Biochemist: The target is a bacterial DUF503 domain-containing protein: MIIGLLTLDIFIPEAGSLKSKRFVIRSLKDRLAKFNVSVAEDANNLWQRTTISIVCVTNDTSHLYSTFEKIKNLVLSEASIEVLKMDIELL

The starting nanobody, numbered sequentially, is: QVQLVESGGGLVQAGGSLRLSCAASGFTGRIQTMWWYRQAPGKEREWVAAIVARNGNAWYADSVKGRFTISRDNAKNTVYLQMNSLKPEDTAVYYCNVDGNLRGGPVRQYWGQGTQVTVSA

Here is the predicted structure of the unmutated complex.
Amino acid sequence: MIIGLLTLDIFIPEAGSLKSKRFVIRSLKDRLAKFNVSVAEDANNLWQRTTISIVCVTNDTSHLYSTFEKIKNLVLSEASIEVLKMDIELL
Amino acid sequence: QVQLVESGGGLVQAGGSLRLSCAASGFTGRIQTMWWYRQAPGKEREWVAAIVARNGNAWYADSVKGRFTISRDNAKNTVYLQMNSLKPEDTAVYYCNVDGNLRGGPVRQYWGQGTQVTVSA
Repeated sequence: MIIGLLTLDIFIPEAGSLKSKRFVIRSLKDRLAKFNVSVAEDANNLWQRTTISIVCVTNDTSHLYSTFEKIKNLVLSEASIEVLKMDIELL
Repeated sequence: QVQLVESGGGLVQAGGSLRLSCAASGFTGRIQTMWWYRQAPGKEREWVAAIVARNGNAWYADSVKGRFTISRDNAKNTVYLQMNSLKPEDTAVYYCNVDGNLRGGPVRQYWGQGTQVTVSA
């Protein structure tokens, strides 16, 4: 049993309110829901920043990192956000 | 300007070994993750190995486990791929990919130009 954690520190350059921040993050979470992962957002009162934690549980190390590779490509290509920090660790 | 320069490709007989290198320059922030991809003619590009720069944790695609070893030298911002027990199906252009940032800027991914690896039967 392998547990992987991908942690993202995200900046949303065009968010002008908590409402527009929530809209952008909801859209990102919906796209992430297509992977076999659990996603949690660190709720805060900052308009343009948030932290997202993504967890994958599997018996197969290659599957875990293939999933994280796909998520990396998705989030680094997403025009509505900027990734300030990205960290991958095994738990 | 960020630059990735790959080297170490070539022609080798099956069962042989090669060591690829990728030197990254121009990062003024932090390199997060370093990857090796490969692409054979007529096929989609696929990742084969990756390493976290901070702690050295590494992972491999099933097709190369036990044969390939990724490593890094953080002082040189360089990632290596030691390829042992090479097979003809390992023939591909090998690409270096680095996730990193400039100071004050966002994480981006960067690609090298690729180095050809050819494994003859």

Structural biologist: Every structure and effect here comes from comparing computer predictions, not from measurement.

Biochemist: What does p.Gln32Trp+p.Val52Ile, in CDR1 and CDR2, do?

Structural biologist: It is predicted to improve binding greatly and becomes the best design so far. The starting nanobody has no reliable placement, whereas Trp32 now lies against target Lys85, Met86 and Asp87, and Ile52 against target Ile88. Larger nonpolar side chains plausibly cover this strand better, though neither swap can take sole credit.

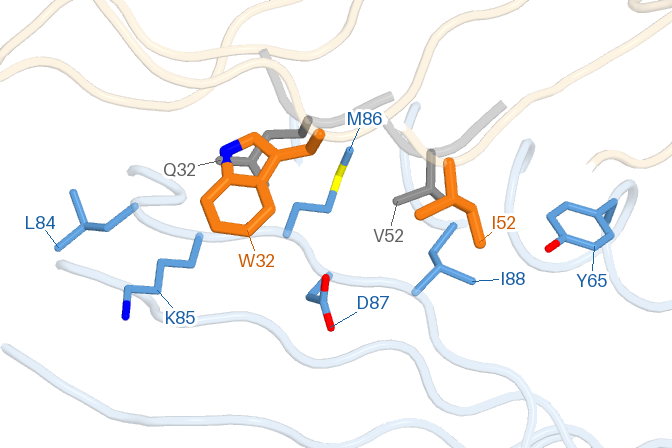
The p.Gln32Trp+p.Val52Ile swaps near target Lys85, Met86, Asp87 and Ile88, with old side chains gray, new ones orange and target residues blue. Only one of the repeated predictions is pictured each time, with dashes for its possible hydrogen bonds; the text follows the consensus of the predictions, so the two can differ.

Biochemist: And adding p.Asp99Asn in CDR3?

Structural biologist: Predicted binding improves, so we keep it. Asn99 gives up aspartate's salt bridge with target Lys72 but still rests on Lys72 and Met86, while framework Tyr37 gains a hydrogen bond to that lysine. A neutral amide may be easier to bury beside methionine.

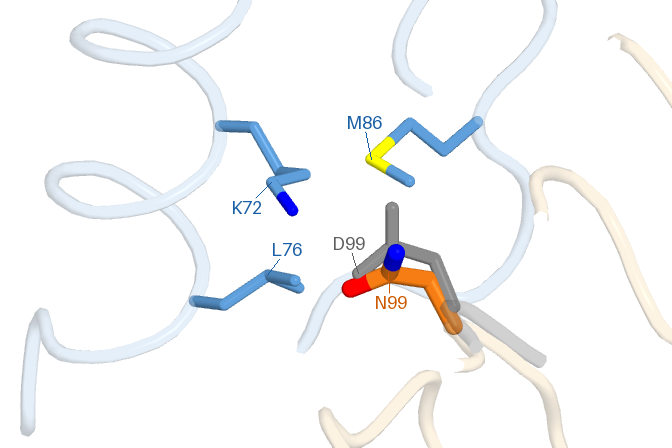
The p.Asp99Asn swap with target Lys72, Leu76 and Met86.

Biochemist: What about p.Asn55Lys+p.Arg103Pro, in CDR2 and CDR3?

Structural biologist: This mutant is predicted to impair binding. Neither original residue has a lasting contact, nor does Pro103, and Lys55 only grazes target Glu89. Neighboring Arg54 loses its hydrogen bond to the target's Ile88 backbone, which may be the cost.

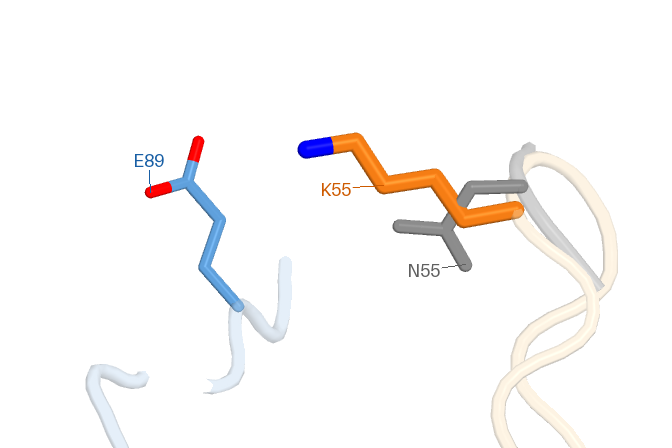
The p.Asn55Lys swap with target Glu89.

Biochemist: How does p.Trp35Ser+p.Pro106Arg, in CDR1 and CDR3, fare?

Structural biologist: Predicted binding is badly impaired. Trp35 covers Glu69 and Lys72 on the target helix, but little serine just brushes Tyr65. Arg106 touches target Glu82 as proline does. Binder Trp59 gains contacts, but Tyr37's bond to Lys72 and some packing by Trp32 and Trp47 disappear. I suspect the missing ring, although the swaps aren't separated.

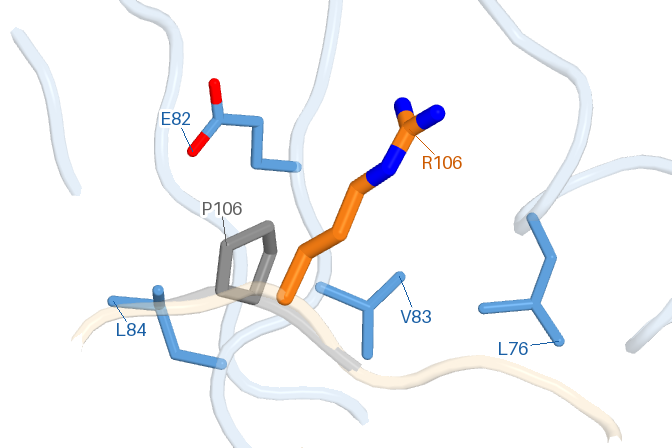
The p.Pro106Arg swap with target Glu82, Val83 and Leu84.

Biochemist: And p.Asn55Lys+p.Gly105Arg, in CDR2 and CDR3?

Structural biologist: The model predicts impaired binding. Lys55 again skims target Glu89, and position 105 makes no lasting contact either way. Binder Trp59 gains a hydrogen bond to target Tyr65, but Arg54 loses its links to target Asp87 and Ile88, and Asn101 its bond to the Leu84 backbone. The hold on the strand seems to loosen.

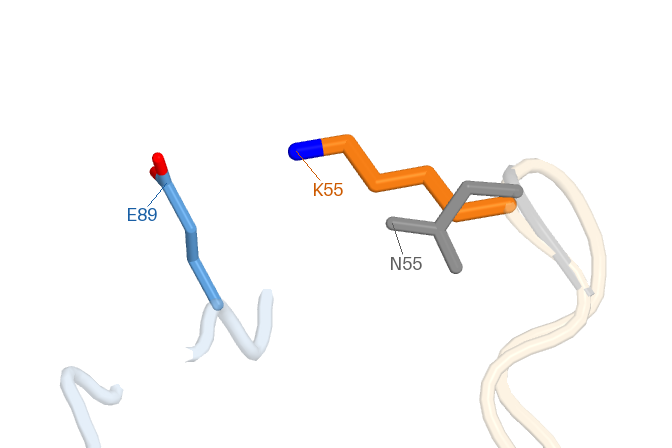
The p.Asn55Lys swap beside target Glu89.

Biochemist: What happens with p.Asn99Lys+p.Asn101Asp in CDR3?

Structural biologist: It is predicted to impair binding severely, leaving no dependable arrangement. In the best design so far, Asn99 sits against target Lys72 and Met86, and Asn101 bonds to the Leu84 backbone. Lysine might repel Lys72, and aspartate lacks asparagine's hydrogen-bond donor.

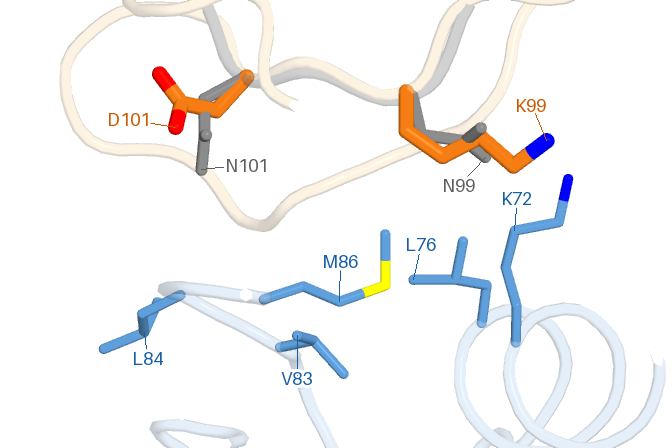
The p.Asn99Lys+p.Asn101Asp swaps, overlaid on the earlier pose, with target Lys72, Leu84 and Met86.

Biochemist: What does p.Asn55Lys do alone?

Structural biologist: It impairs predicted binding. Lysine forms a salt bridge with target Glu89 that asparagine lacks, and binder Val107 reaches target Lys85. Yet Arg54's bond to the Ile88 backbone vanishes, as in both other Lys55 mutants. An exposed charge pair apparently doesn't repay that disturbance.

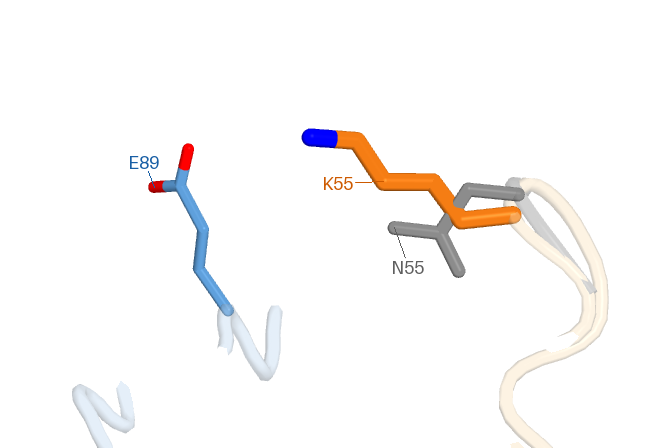
The lone p.Asn55Lys swap with target Glu89.

Biochemist: And p.Trp35Tyr+p.Ile52Met, in CDR1 and CDR2?

Structural biologist: Expected binding is greatly impaired, and the model cannot place the nanobody reliably. Tyrosine offers less surface than Trp35 does to target Glu69 and Lys72, and flexible methionine may fit target Ile88 less snugly than isoleucine. Either could be responsible.

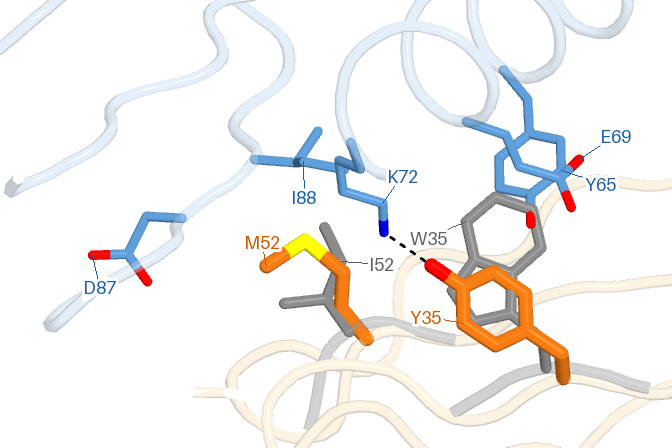
The p.Trp35Tyr+p.Ile52Met swaps with target Glu69, Lys72 and Ile88.

Biochemist: How about p.Asn97Asp+p.Pro106Met in CDR3?

Structural biologist: The prediction is heavily impaired binding, with no trustworthy complex. Asn97 normally hydrogen-bonds to target Lys72, and Pro106 leans on target Glu82. Aspartate might seem a natural partner for lysine, but burying its charge could be costly, and losing proline could slacken the loop.

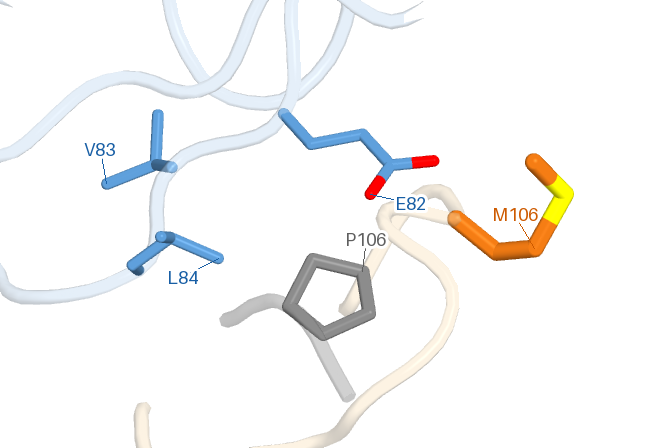
The p.Pro106Met swap, overlaid on the earlier pose, with target Glu82, Val83 and Leu84.

Biochemist: And p.Val107Arg+p.Gln109Glu, also in CDR3?

Structural biologist: These are predicted to impair binding sharply, and the placement becomes uncertain. Val107 nestles against target Leu76, Val83 and Leu84, pairing backbones with Val83. Gln109 hydrogen-bonds to target Lys72 and Asn73 and touches Leu76. Charges probably suit this largely nonpolar patch poorly.

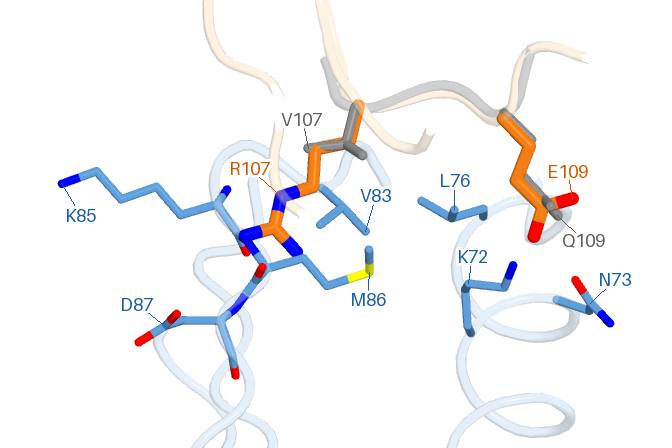
The p.Val107Arg+p.Gln109Glu swaps, overlaid on the earlier pose, with target Lys72, Asn73, Leu76 and Val83.

Biochemist: What comes of p.Arg54Asn+p.Gln109Phe, in CDR2 and CDR3?

Structural biologist: Modelled binding is greatly impaired, with no convincing fit. Asparagine cannot replace Arg54's salt bridge to target Asp87 and may not reach the Ile88 backbone. Phenylalanine cannot make Gln109's hydrogen bonds to target Lys72 and Asn73. Their separate costs are unknown.

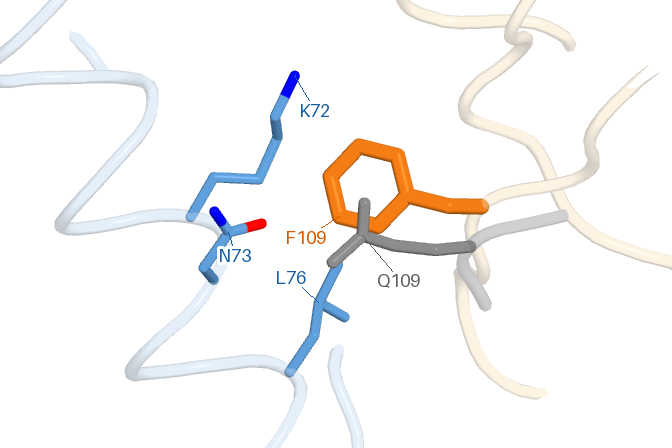
The p.Gln109Phe swap with target Lys72, Asn73 and Leu76.

Biochemist: And p.Ala53Val+p.Gly105Arg, in CDR2 and CDR3?

Structural biologist: The pair is predicted to improve binding and becomes the best design so far. Neither position touches the target consistently, before or after. Binder Trp59 gains packing on target Phe68, while Trp47 leaves Ser66 and Asn101 loses its bond to Leu84. The loops may settle differently, but the contacts don't clearly explain the gain.

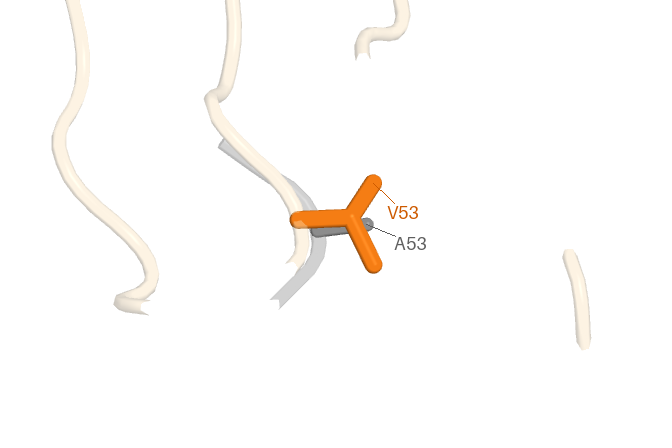
The p.Ala53Val swap, with no target residue near enough to draw.

Biochemist: What does p.Ile52Glu in CDR2 do to that design?

Structural biologist: It strongly impairs predicted binding. Glutamate trades isoleucine's packing on target Ile88 for a backbone hydrogen bond there, and brings negative charge near target Asp87. Binder Trp47 regains target Ser66, but Trp59 leaves Phe68, and binder Asp62 approaches target Asp60. Repulsion and lost nonpolar contact probably dominate.

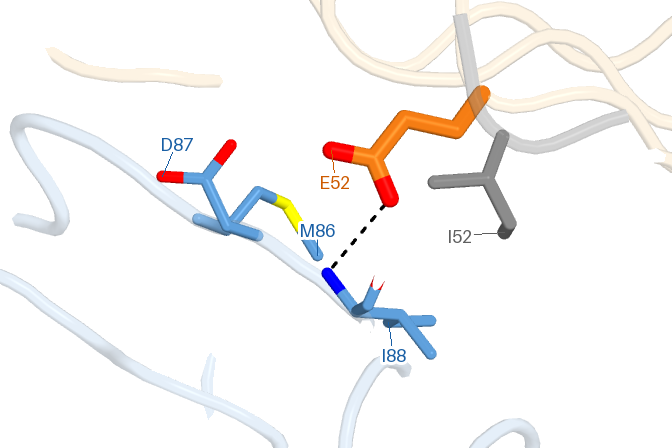
The p.Ile52Glu swap with target Met86, Asp87 and Ile88.

Biochemist: And the reversion p.Asn99Asp?

Structural biologist: Binding is predicted to be greatly impaired, with no reliable pose left. Asn99 here contacts target Lys72, Leu76 and Met86, surroundings that seem to favor a neutral residue. An earlier design holds its pose with aspartate, so the penalty appears to depend on context.

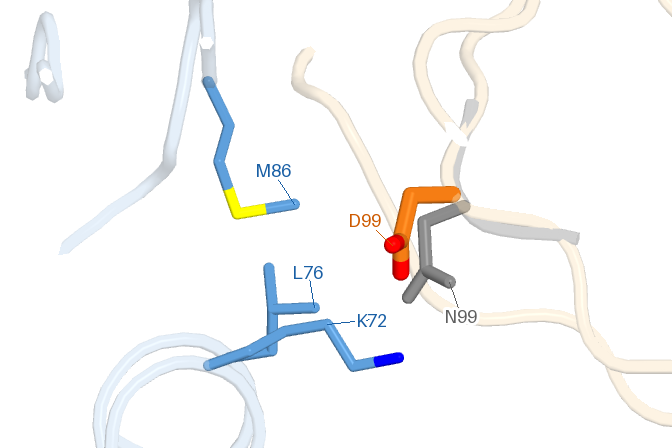
The p.Asn99Asp swap with target Lys72, Leu76 and Met86.

Biochemist: What about p.Pro106Asn in CDR3?

Structural biologist: Predicted binding is essentially unchanged, so proline stays. Asparagine rests on target Glu82 just as proline does, suggesting that the ring isn't essential here.

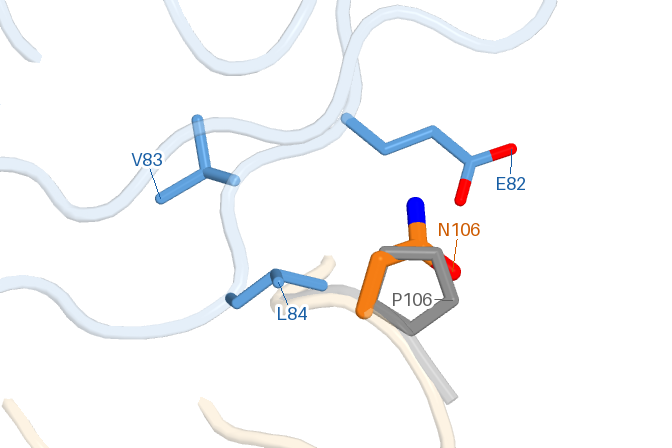
The p.Pro106Asn swap with target Glu82, Val83 and Leu84.

Biochemist: And p.Thr33Ser+p.Asn99Asp, in CDR1 and CDR3?

Structural biologist: This is predicted to impair binding severely, again without a credible pose. Thr33 only brushes target Lys72, Met86 and Ile88. Replacing Asn99 beside target Leu76 and Met86 with aspartate has this effect alone, so serine offers no rescue, and its own effect is unclear.

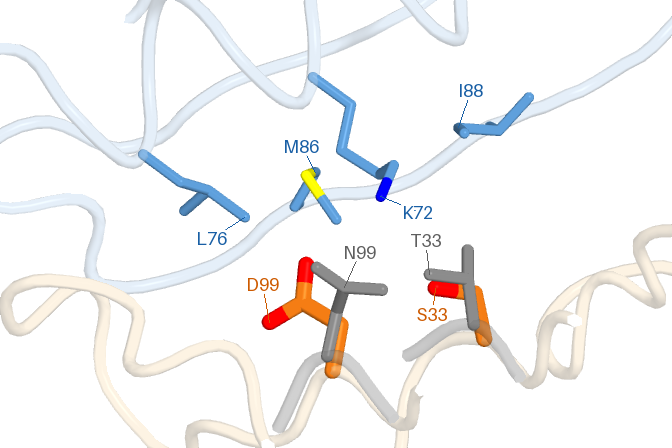
The p.Thr33Ser+p.Asn99Asp swaps, overlaid on the earlier pose, with target Lys72, Leu76, Met86 and Ile88.

Biochemist: Which design is best overall?

Structural biologist: The one carrying p.Gln32Trp+p.Val52Ile+p.Ala53Val+p.Asp99Asn+p.Gly105Arg, confidently placed and predicted to bind far better than the start: QVQLVESGGGLVQAGGSLRLSCAASGFTGRIWTMWWYRQAPGKEREWVAAIIVRNGNAWYADSVKGRFTISRDNAKNTVYLQMNSLKPEDTAVYYCNVNGNLRGRPVRQYWGQGTQVTVSA

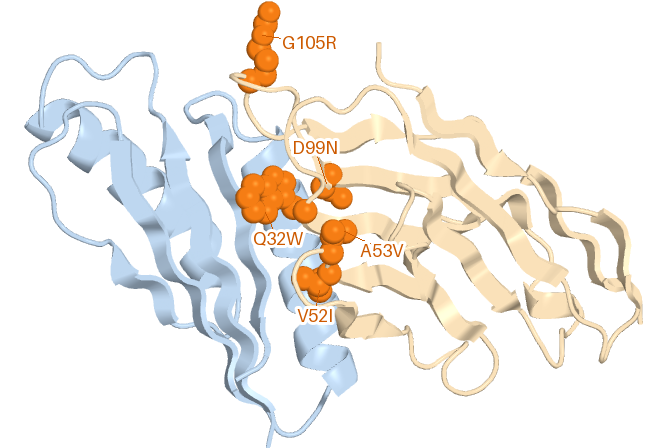
The final complex, target pale blue and binder pale orange, with side chains that differ from the start as orange spheres.

Biochemist: So what does this target want from a binder?

Structural biologist: The predictions favor covering a helix and a strand together. Along the strand, they favor aromatic Trp32 over target Lys85 to Asp87, nonpolar Ile52 on Ile88, positive Arg54 opposite Asp87, and compact Val107 pairing with Val83. On the helix, the binder's large rings, Trp35, Trp47 and Trp59, cover target Tyr65, Phe68, Glu69 and Lys72. Around that lysine, they favor neutral polar side chains: Tyr37, Asn97, Asn99 and Gln109.

They argue against acids at binder positions 52 and 99, and lysine at 55. Shrinking Trp35, replacing Arg54 or charging 97, 101, 107 or 109 also looks risky, though that evidence comes only from paired swaps.